# Mutating a nanobody against a DUF4258 domain-containing protein

The target is a DUF4258 domain-containing protein: MRFNYGPHALENLVERRLDRAWIERTVIDPDSTELDPNHPQRVRAYRVVPERDGRVLRVVYVPENGGCRIVTAFLDRGRRSRT

The starting nanobody, numbered sequentially along its chain: EVQLVESGGGLVQPGGSLRLSCAASGFTFSLEQYIHWVRRAPGKGEELVARINLMFGKTYYADSVKGRFTISADISKNTAYLQMNSLRVEDTAVYYCARNSWYVFDRNSFSLFDHWGQGTLVTVSS

In silico complex, binder last:
């Protein structure tokens, strides 16, 4: 499985101090997912990050042949997968 | 019409094996994300037994079946399987195959499954 990170996505991940392992774990084995209503090819995947005090990571990606393209990722304080 | 049809249930002695099948029609596995096996045993309600992420191949098993049960899927046959080995009396249940709607998933909720099979009974008798 391939995860495509563009240069700008990598820069943003560094600025937000996100580990690629957390992002990839969230895509492969999420707590929950939903479609982005404004971009129906994009999936929002959510998973708690024990390494960050149990905050929920949101990863937005686009499924592609043989993998996926990471659009953005951030810790989402307004969303929890506790339900 | 979307349908999931389970088969392969039956009566088996403790320690025996069964292989359940879930044949899908009205949709293709190559376009879906998850197939689940759920069982209903008396006194416990519904329990997620296993699931497979069809896109990434990631599998999940309940602790009660880990090491004994194996979920798999054959995309070309549009069919999922549950291989059940070392069966125990407590595995007695009706087993259901279920799917999510497109990319809508919650690990802790069965309410997001949009289609269920009719179930197949597995009885493990001592």
């Amino acid at each position: 499985m391939r995860f495509n990170y563009g240069p700008h996505a990598l820069e943003n991940l560094v600025e937000r101090r996100l580990d690629r392992a957390w992002i990839e774990r969230t895509v492969i084995d999420p707590d929950s997912t939903e479609l982005d209503p404004n971009h129906p090819q994009r999936v929002r995947a959510y998973r708690v990050v024990p390494e960050r005090d149990g905050r929920v990571l949101r990863v937005v990606y686009v499924p592609e042949n043989g993998g996926c393209r990471i659009v953005t990722a951030f810790l989402d304080r307004g969303r929890r997968s506790r339900t | 019409e979307v349908q999931l049809v389970e088969s392969g249930g039956g009566l088996v002695q403790p320690g025996g094996s069964l292989r359940l099948s879930c044949a899908a029609s009205g949709f293709t596995f190559s376009l879906e994300q998850y197939i689940h096996w759920v069982r209903r045993a008396p006194g416990k309600g519904e329990e997620l037994v296993a699931r497979i992420n069809l896109m990434f191949g990631k599998t999940y098993y309940a602790d009660s079946v880990k090491g004994r049960f194996t979920i798999s899927a054959d995309i070309s046959k549009n069919t999922a399987y549950l291989q059940m080995n070392s069966l125990r009396v407590e595995d007695t249940a009706v087993y259901y195959c279920a799917r999510n709607s497109w990319y809508v998933f919650d690990r802790n909720s069965f309410s997001l499954f949009d289609h269920w099979g009719q179930g197949t009974l597995v009885t493990v008798s001592s």

All structures and outcomes here are computed predictions, plausible but not checked by experiment.

## Step 1: Y103G

In the binder's CDR3, Y103 lies against target L35, V43 and P63, and its backbone hydrogen-bonds to target T33. Mutating it to glycine is expected to enhance affinity greatly, and this design becomes the incumbent.

G103 keeps the bond to T33 and adds a main-chain hydrogen bond with target E34, while binder E32 in CDR1 now touches and hydrogen-bonds to target Y61. Removing the side chain probably lets the loop pair more closely with the target strand.

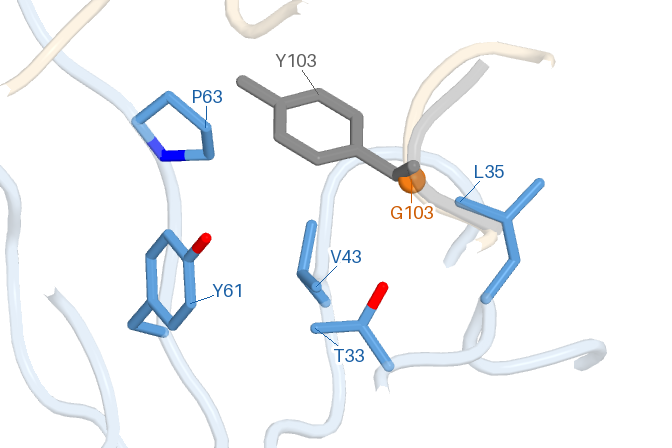
Y103G, with the old residue in gray, the new one in orange, and target T33, L35, V43, Y61 and P63 in blue. Each close-up shows one of several predicted models, with close polar atoms joined by dashes; the text goes by what most predictions agree on, which may be fewer bonds.

## Step 2: F105T

Threonine replaces CDR3's F105, which covers target P30 through T33 and hydrogen-bonds to T33 through its backbone. Computed binding goes down sharply, so F105 stays.

T105 preserves the backbone bonds and adds its own hydrogen bond to T33, and binder R51 gains a salt bridge with target D29. These polar gains apparently cannot replace the surface that the ring buries.

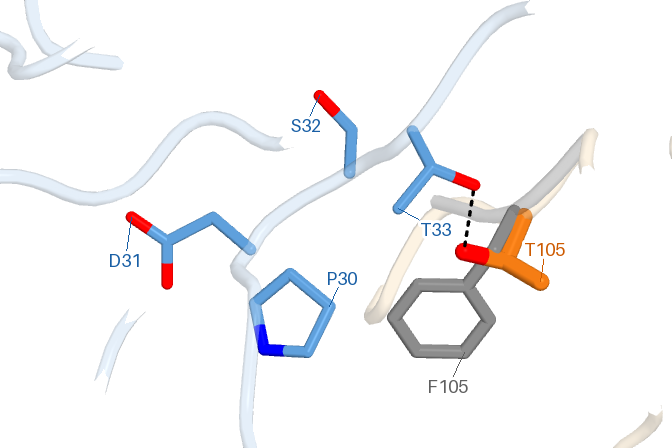
F105T beside target P30, D31, S32 and T33.

## Step 3: F105P+R107L

Here F105 becomes proline and R107, also in CDR3, becomes leucine. The arginine forms salt bridges with target D29 and D31, hydrogen-bonds to the backbone of D29 and P30, and pairs its main chain with D31. The combination is predicted to destabilize the complex severely and is dropped.

The variant cannot be placed reliably on the target. Proline lacks the amide hydrogen used in strand pairing and leucine lacks the charge, so either or both could be responsible.

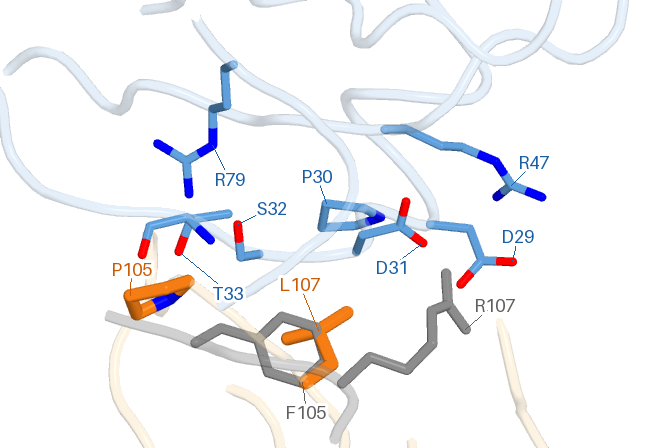
F105P+R107L laid onto the earlier design's pose, with target D29 through T33, R47 and R79.

## Step 4: F56Q

F56, in CDR2, rests on a hydrophobic patch of target M1, F3, V27 and I28. Glutamine here is expected to reduce affinity, and the incumbent stands.

Only the contact with I28 survives, suggesting that a polar amide covers this patch poorly.

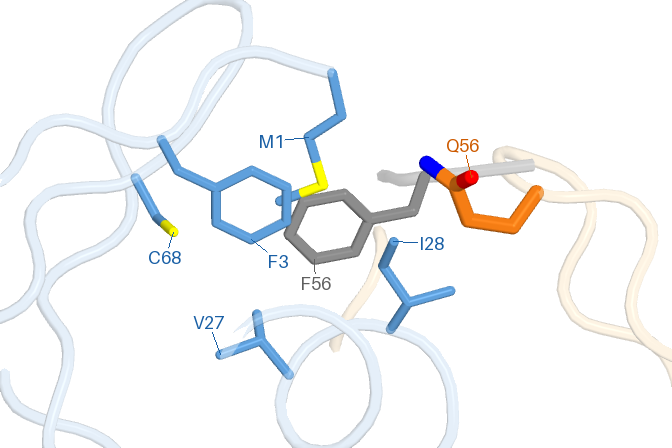
F56Q with target M1, F3, V27 and I28.

## Step 5: D106R

This mutation reverses the charge of CDR3's D106, which leans on target S32. Computed binding is essentially unchanged, and aspartate is retained.

R106 only grazes target D31 and S32, and binder Q33 takes over from E32 in bonding to target Y61. Charge seems to matter little at this position.

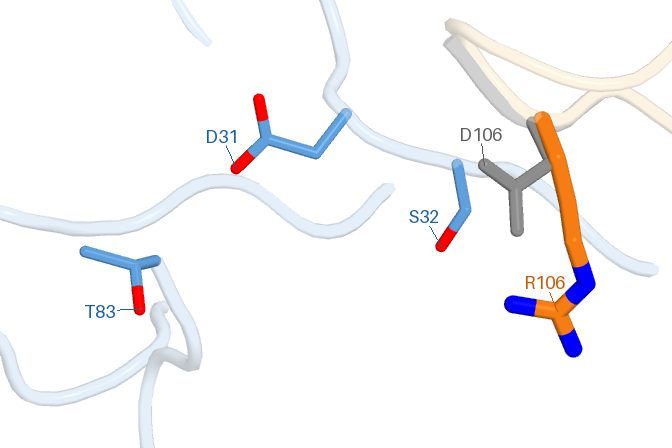
D106R near target D31, S32 and T83.

## Step 6: G103E

Binder G103, whose backbone bonds to target T33 and E34, becomes glutamate. The mutation is predicted to destabilize the complex strongly, so glycine remains.

Like the original tyrosine, E103 touches target L35 and V43 and holds T33, but lacks the bond to E34. Binder E32 loses target Y61, although binder W102 picks up target T33, Y61 and C68. A side chain here probably shifts the loop out of its close strand pairing.

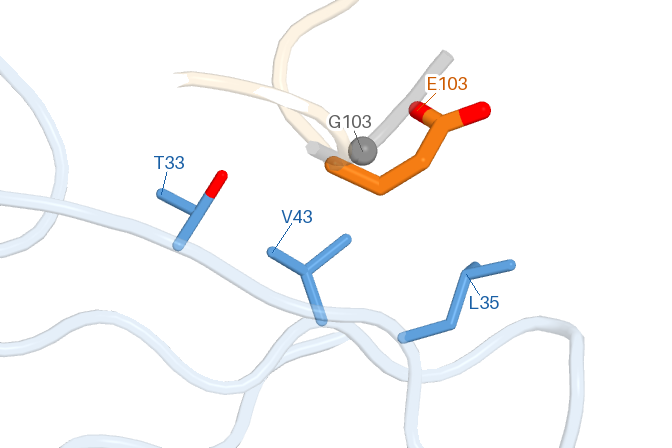
G103E with target T33, L35 and V43.

## Step 7: F56I

Isoleucine takes the place of binder F56 over target M1, F3, V27 and I28. Computed binding goes down, and the mutation is discarded.

I56 reaches only I28, just as glutamine does, and binder F105 loses touch with target S32. Hydrophobicity alone appears insufficient: the patch likely needs the reach and breadth of a ring.

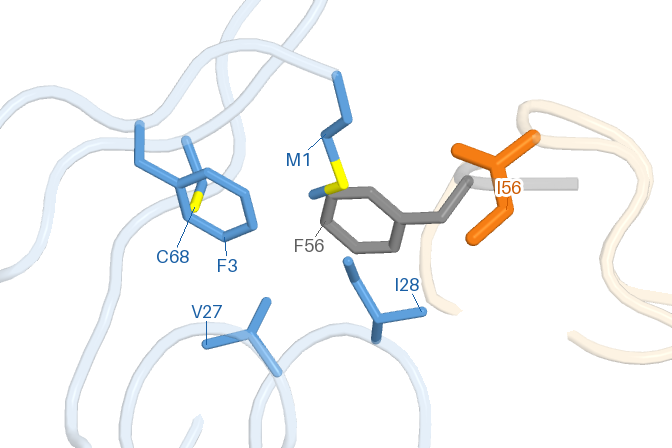
F56I beside target M1, F3, V27 and I28.

## Step 8: R107Y

Binder R107, which engages target D29, P30 and D31 despite the nearby positive charge of target R47, changes to tyrosine. This is expected to reduce affinity greatly, leaving the incumbent in place.

No dependable binding arrangement emerges, so the new contacts are unknown. With F105 still present, losing the arginine is enough to do the damage, presumably because its salt bridges and hydrogen bonds anchor the loop.

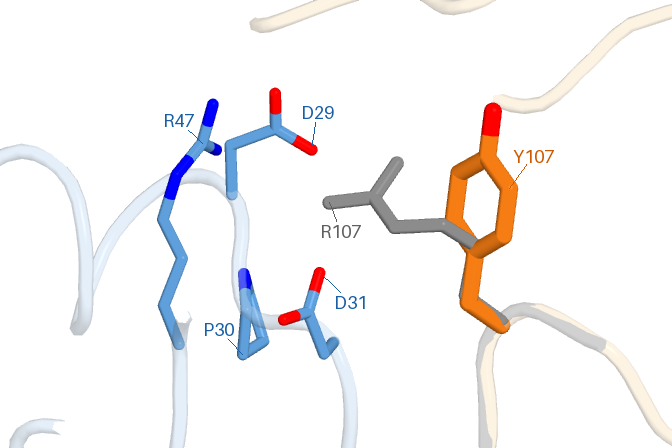
R107Y with target D29, P30, D31 and R47.

## Step 9: M55F+S101P

Phenylalanine replaces CDR2's M55, which touches target P63 and G67, and proline replaces CDR3's S101, which has no persistent target contact. Together they are predicted to stabilize the complex, and both enter the incumbent.

F55 meets the same residues as methionine, and P101 stays off the target. Binder F56 gains target Y61 as binder E32 loses it, and binder N53 gives up a hydrogen bond to the backbone of target I28. The ring might fit better or the proline might stiffen CDR3, but this step cannot separate the two.

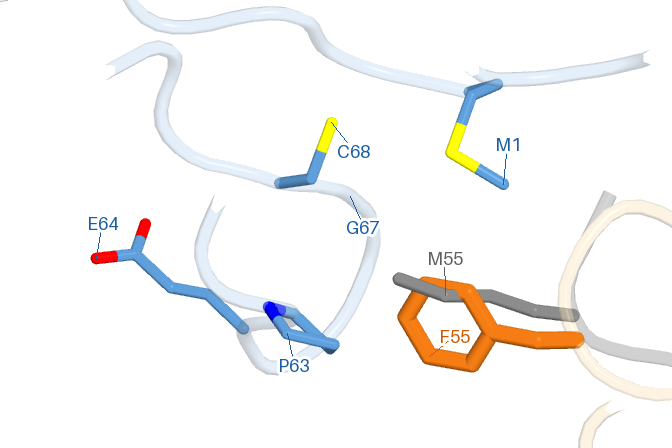
M55F among target M1, P63, E64, G67 and C68.

## Step 10: F55N

Binder F55, against target P63 and G67, is exchanged for a small, polar asparagine. Computed binding holds about level, and F55 is kept.

N55 merely brushes target M1. Binder F56 loses target Y61, while binder F105 gains contact with target T33. The ring at 55 thus looks dispensable, which hints at a role for P101 in the previous gain without proving one.

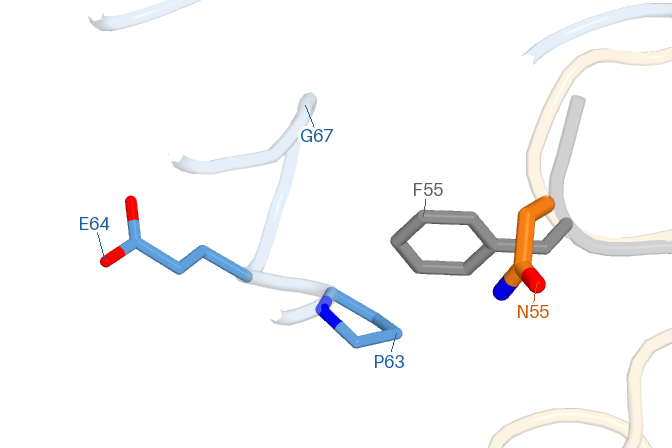
F55N near target P63, E64 and G67.

## Step 11: F105T

Threonine is tried at 105 again, now in the incumbent carrying F55 and P101, where F105 lies over target P30, D31 and S32. It is predicted to destabilize the complex markedly and is not adopted.

This time the binder's placement is itself uncertain. A similar penalty in both backgrounds supports the idea that the ring is an anchor.

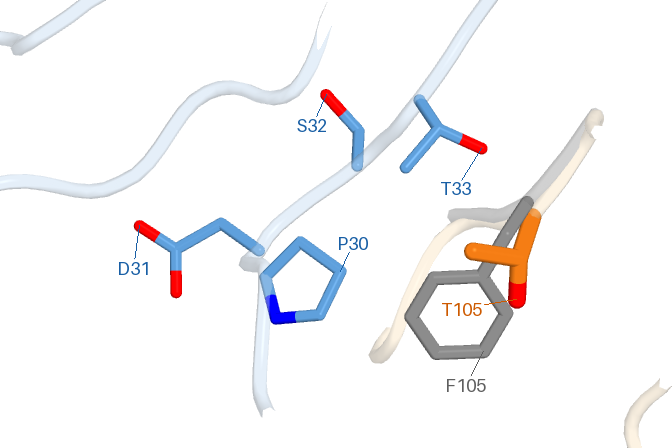
F105T with target P30 through T33.

## Step 12: F110M

F110 in CDR3 makes no lasting contact with the target. With methionine in its place, computed binding goes up, and M110 is carried forward.

The methionine does not engage the target steadily either, though binder E32 regains its hydrogen bond to target Y61. Direct contacts do not explain the gain, which may come from how the loops settle.

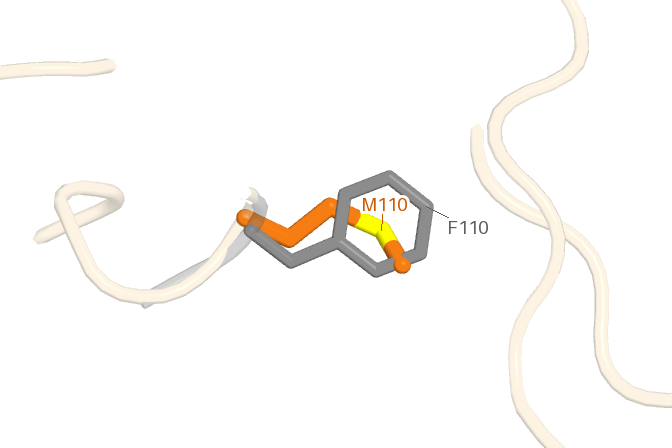
F110M, with no target residue close enough to be drawn.

## Step 13: K58Q

CDR2's K58, lying along target I28 and D29, becomes glutamine. Affinity is expected to stay about the same, and the incumbent keeps its lysine.

Q58 touches the same residues, so this position probably offers modest packing, with little benefit from a positive charge.

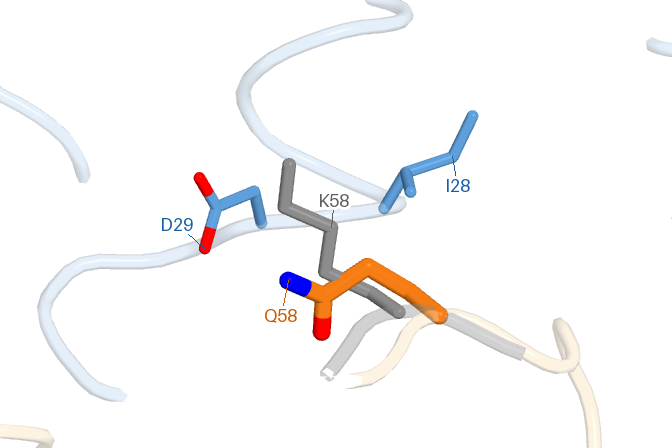
K58Q beside target I28 and D29.

## Step 14: F55L

In the current incumbent, binder F55 contacts target M1 and G67. Leucine is predicted to leave the stability of the complex much as it is, and is not taken up.

L55 sits against target P63 instead, and the hydrogen bond to target Y61 passes from binder E32 to Q33. The site seems to accept different ways of packing.

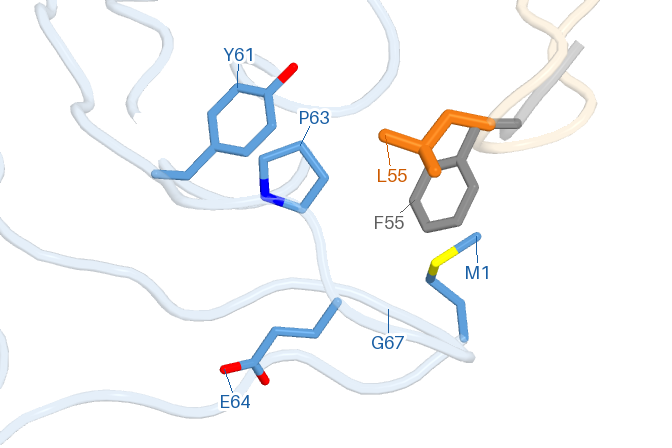
F55L with target M1, Y61, P63, E64 and G67.

## Step 15: F55Y

Tyrosine adds a hydroxyl to the same binder ring beside target M1 and G67. Computed binding hardly moves, so the incumbent is unchanged.

Y55 contacts target P63 and G67 and hydrogen-bonds to the backbone of E64 and G67. Binder Q33 again replaces E32 at target Y61, and binder W102 loses target L35. The new bonds may only repay those losses and the cost of displacing water.

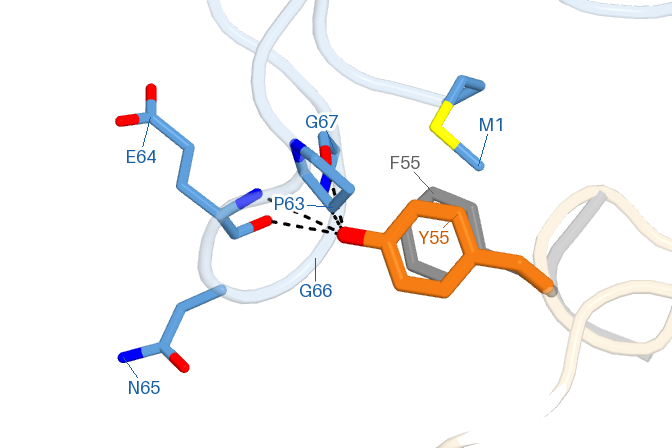
F55Y alongside target M1 and P63 through G67.

## Step 16: F105Q

Binder F105, now resting on target P30 and D31 with its backbone bonded to T33, is mutated to glutamine. The change is expected to reduce affinity substantially and is set aside.

Q105 keeps the backbone bonds but lies against target S32 and T33, and binder D106 gains contact with S32. Like threonine in step 2, glutamine leaves P30 and D31 without the ring's cover, the likely source of the penalty.

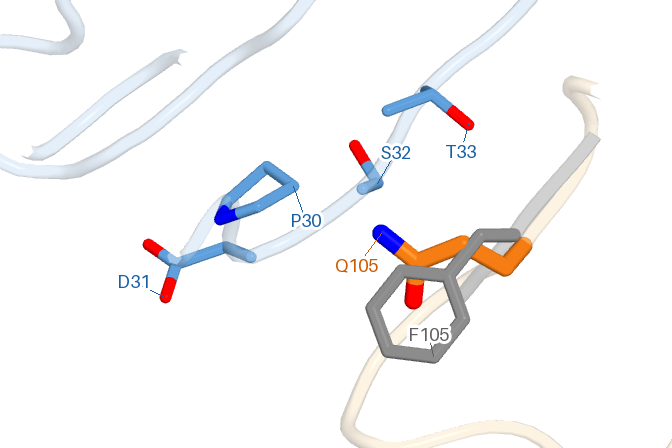
F105Q next to target P30, D31, S32 and T33.

## Step 17: G103R

Arginine replaces binder G103, the backbone partner of target T33 and E34. Computed binding goes down, and glycine stays.

R103 keeps the bond to T33, reaches target L35, V43 and P63, and hydrogen-bonds to the backbone of target P40. However, the E34 bond disappears, as with tyrosine and glutamate, and binder W102 loses V43 and P63. The long side chain seems both to disturb strand pairing and to compete with its neighbor.

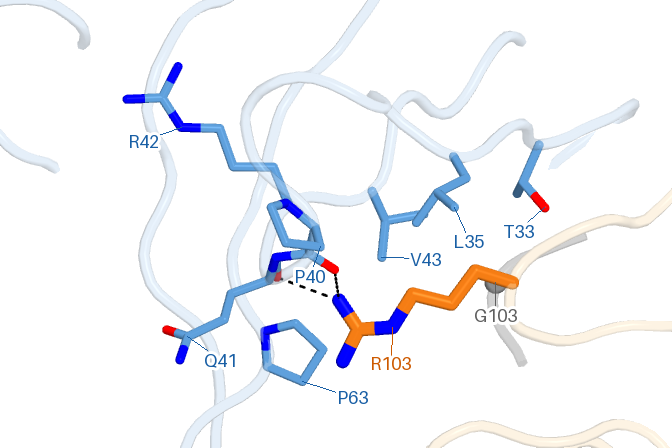
G103R among target T33, L35, P40, V43 and P63.

## Step 18: W102I

CDR3's W102 spreads across target L35, V43 and P63. Substituting isoleucine is predicted to destabilize the complex, so tryptophan is retained.

I102 makes only glancing contact with L35 and is probably too small to span this hydrophobic surface.

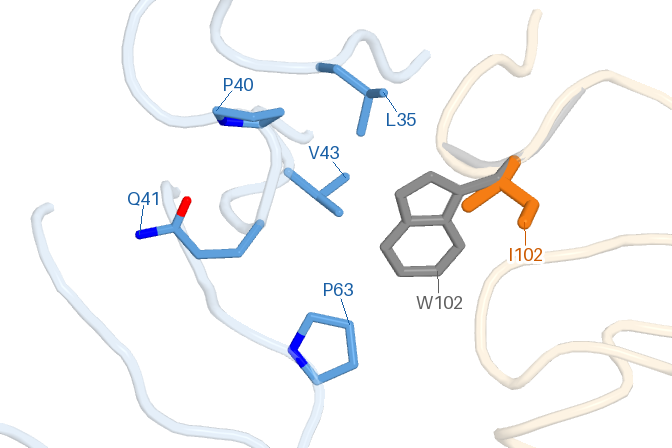
W102I with target L35, P40, Q41, V43 and P63.

## What the target wants from a binder

The best design is the incumbent from step 12, carrying M55F+S101P+Y103G+F110M. Its computed binding is far better than that of the starting nanobody, and its interface is predicted with confidence.

Its sequence is: EVQLVESGGGLVQPGGSLRLSCAASGFTFSLEQYIHWVRRAPGKGEELVARINLFFGKTYYADSVKGRFTISADISKNTAYLQMNSLRVEDTAVYYCARNPWGVFDRNSMSLFDHWGQGTLVTVSS

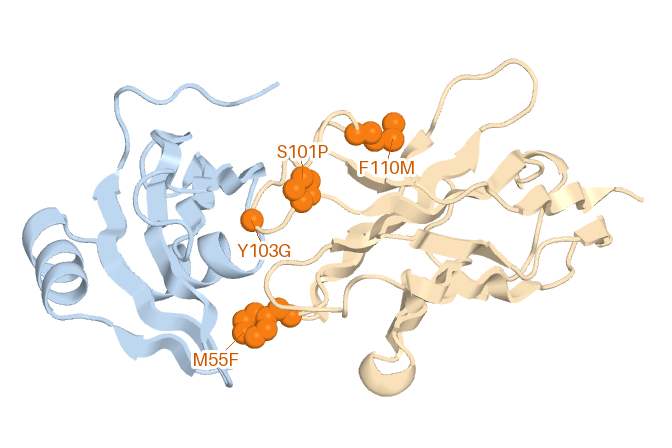
The whole final complex, with the target in pale blue, the binder in pale orange, and side chains that differ from the start as orange spheres.

Above all, the predictions favor a CDR3 that pairs its backbone with the target strand from D31 to E34. That means glycine at binder position 103, a phenylalanine at 105 over target P30 and D31, and an arginine at 107 to meet target D29 and D31. They also favor large aromatics on the hydrophobic patches: binder F56 against target M1, V27, I28 and Y61, and binder W102 against target L35, V43 and P63.

Binder positions 55, 58 and 106 tolerate the alternatives tried. M110 appears to help indirectly, and P101 may, though it is never tested alone. The predictions argue against bulky side chains at 103, polar replacements at 105, losing the arginine at 107, and trading the rings at 56 or 102 for smaller groups. Extra side-chain hydrogen bonds do not make up for lost strand pairing or aromatic packing in these models.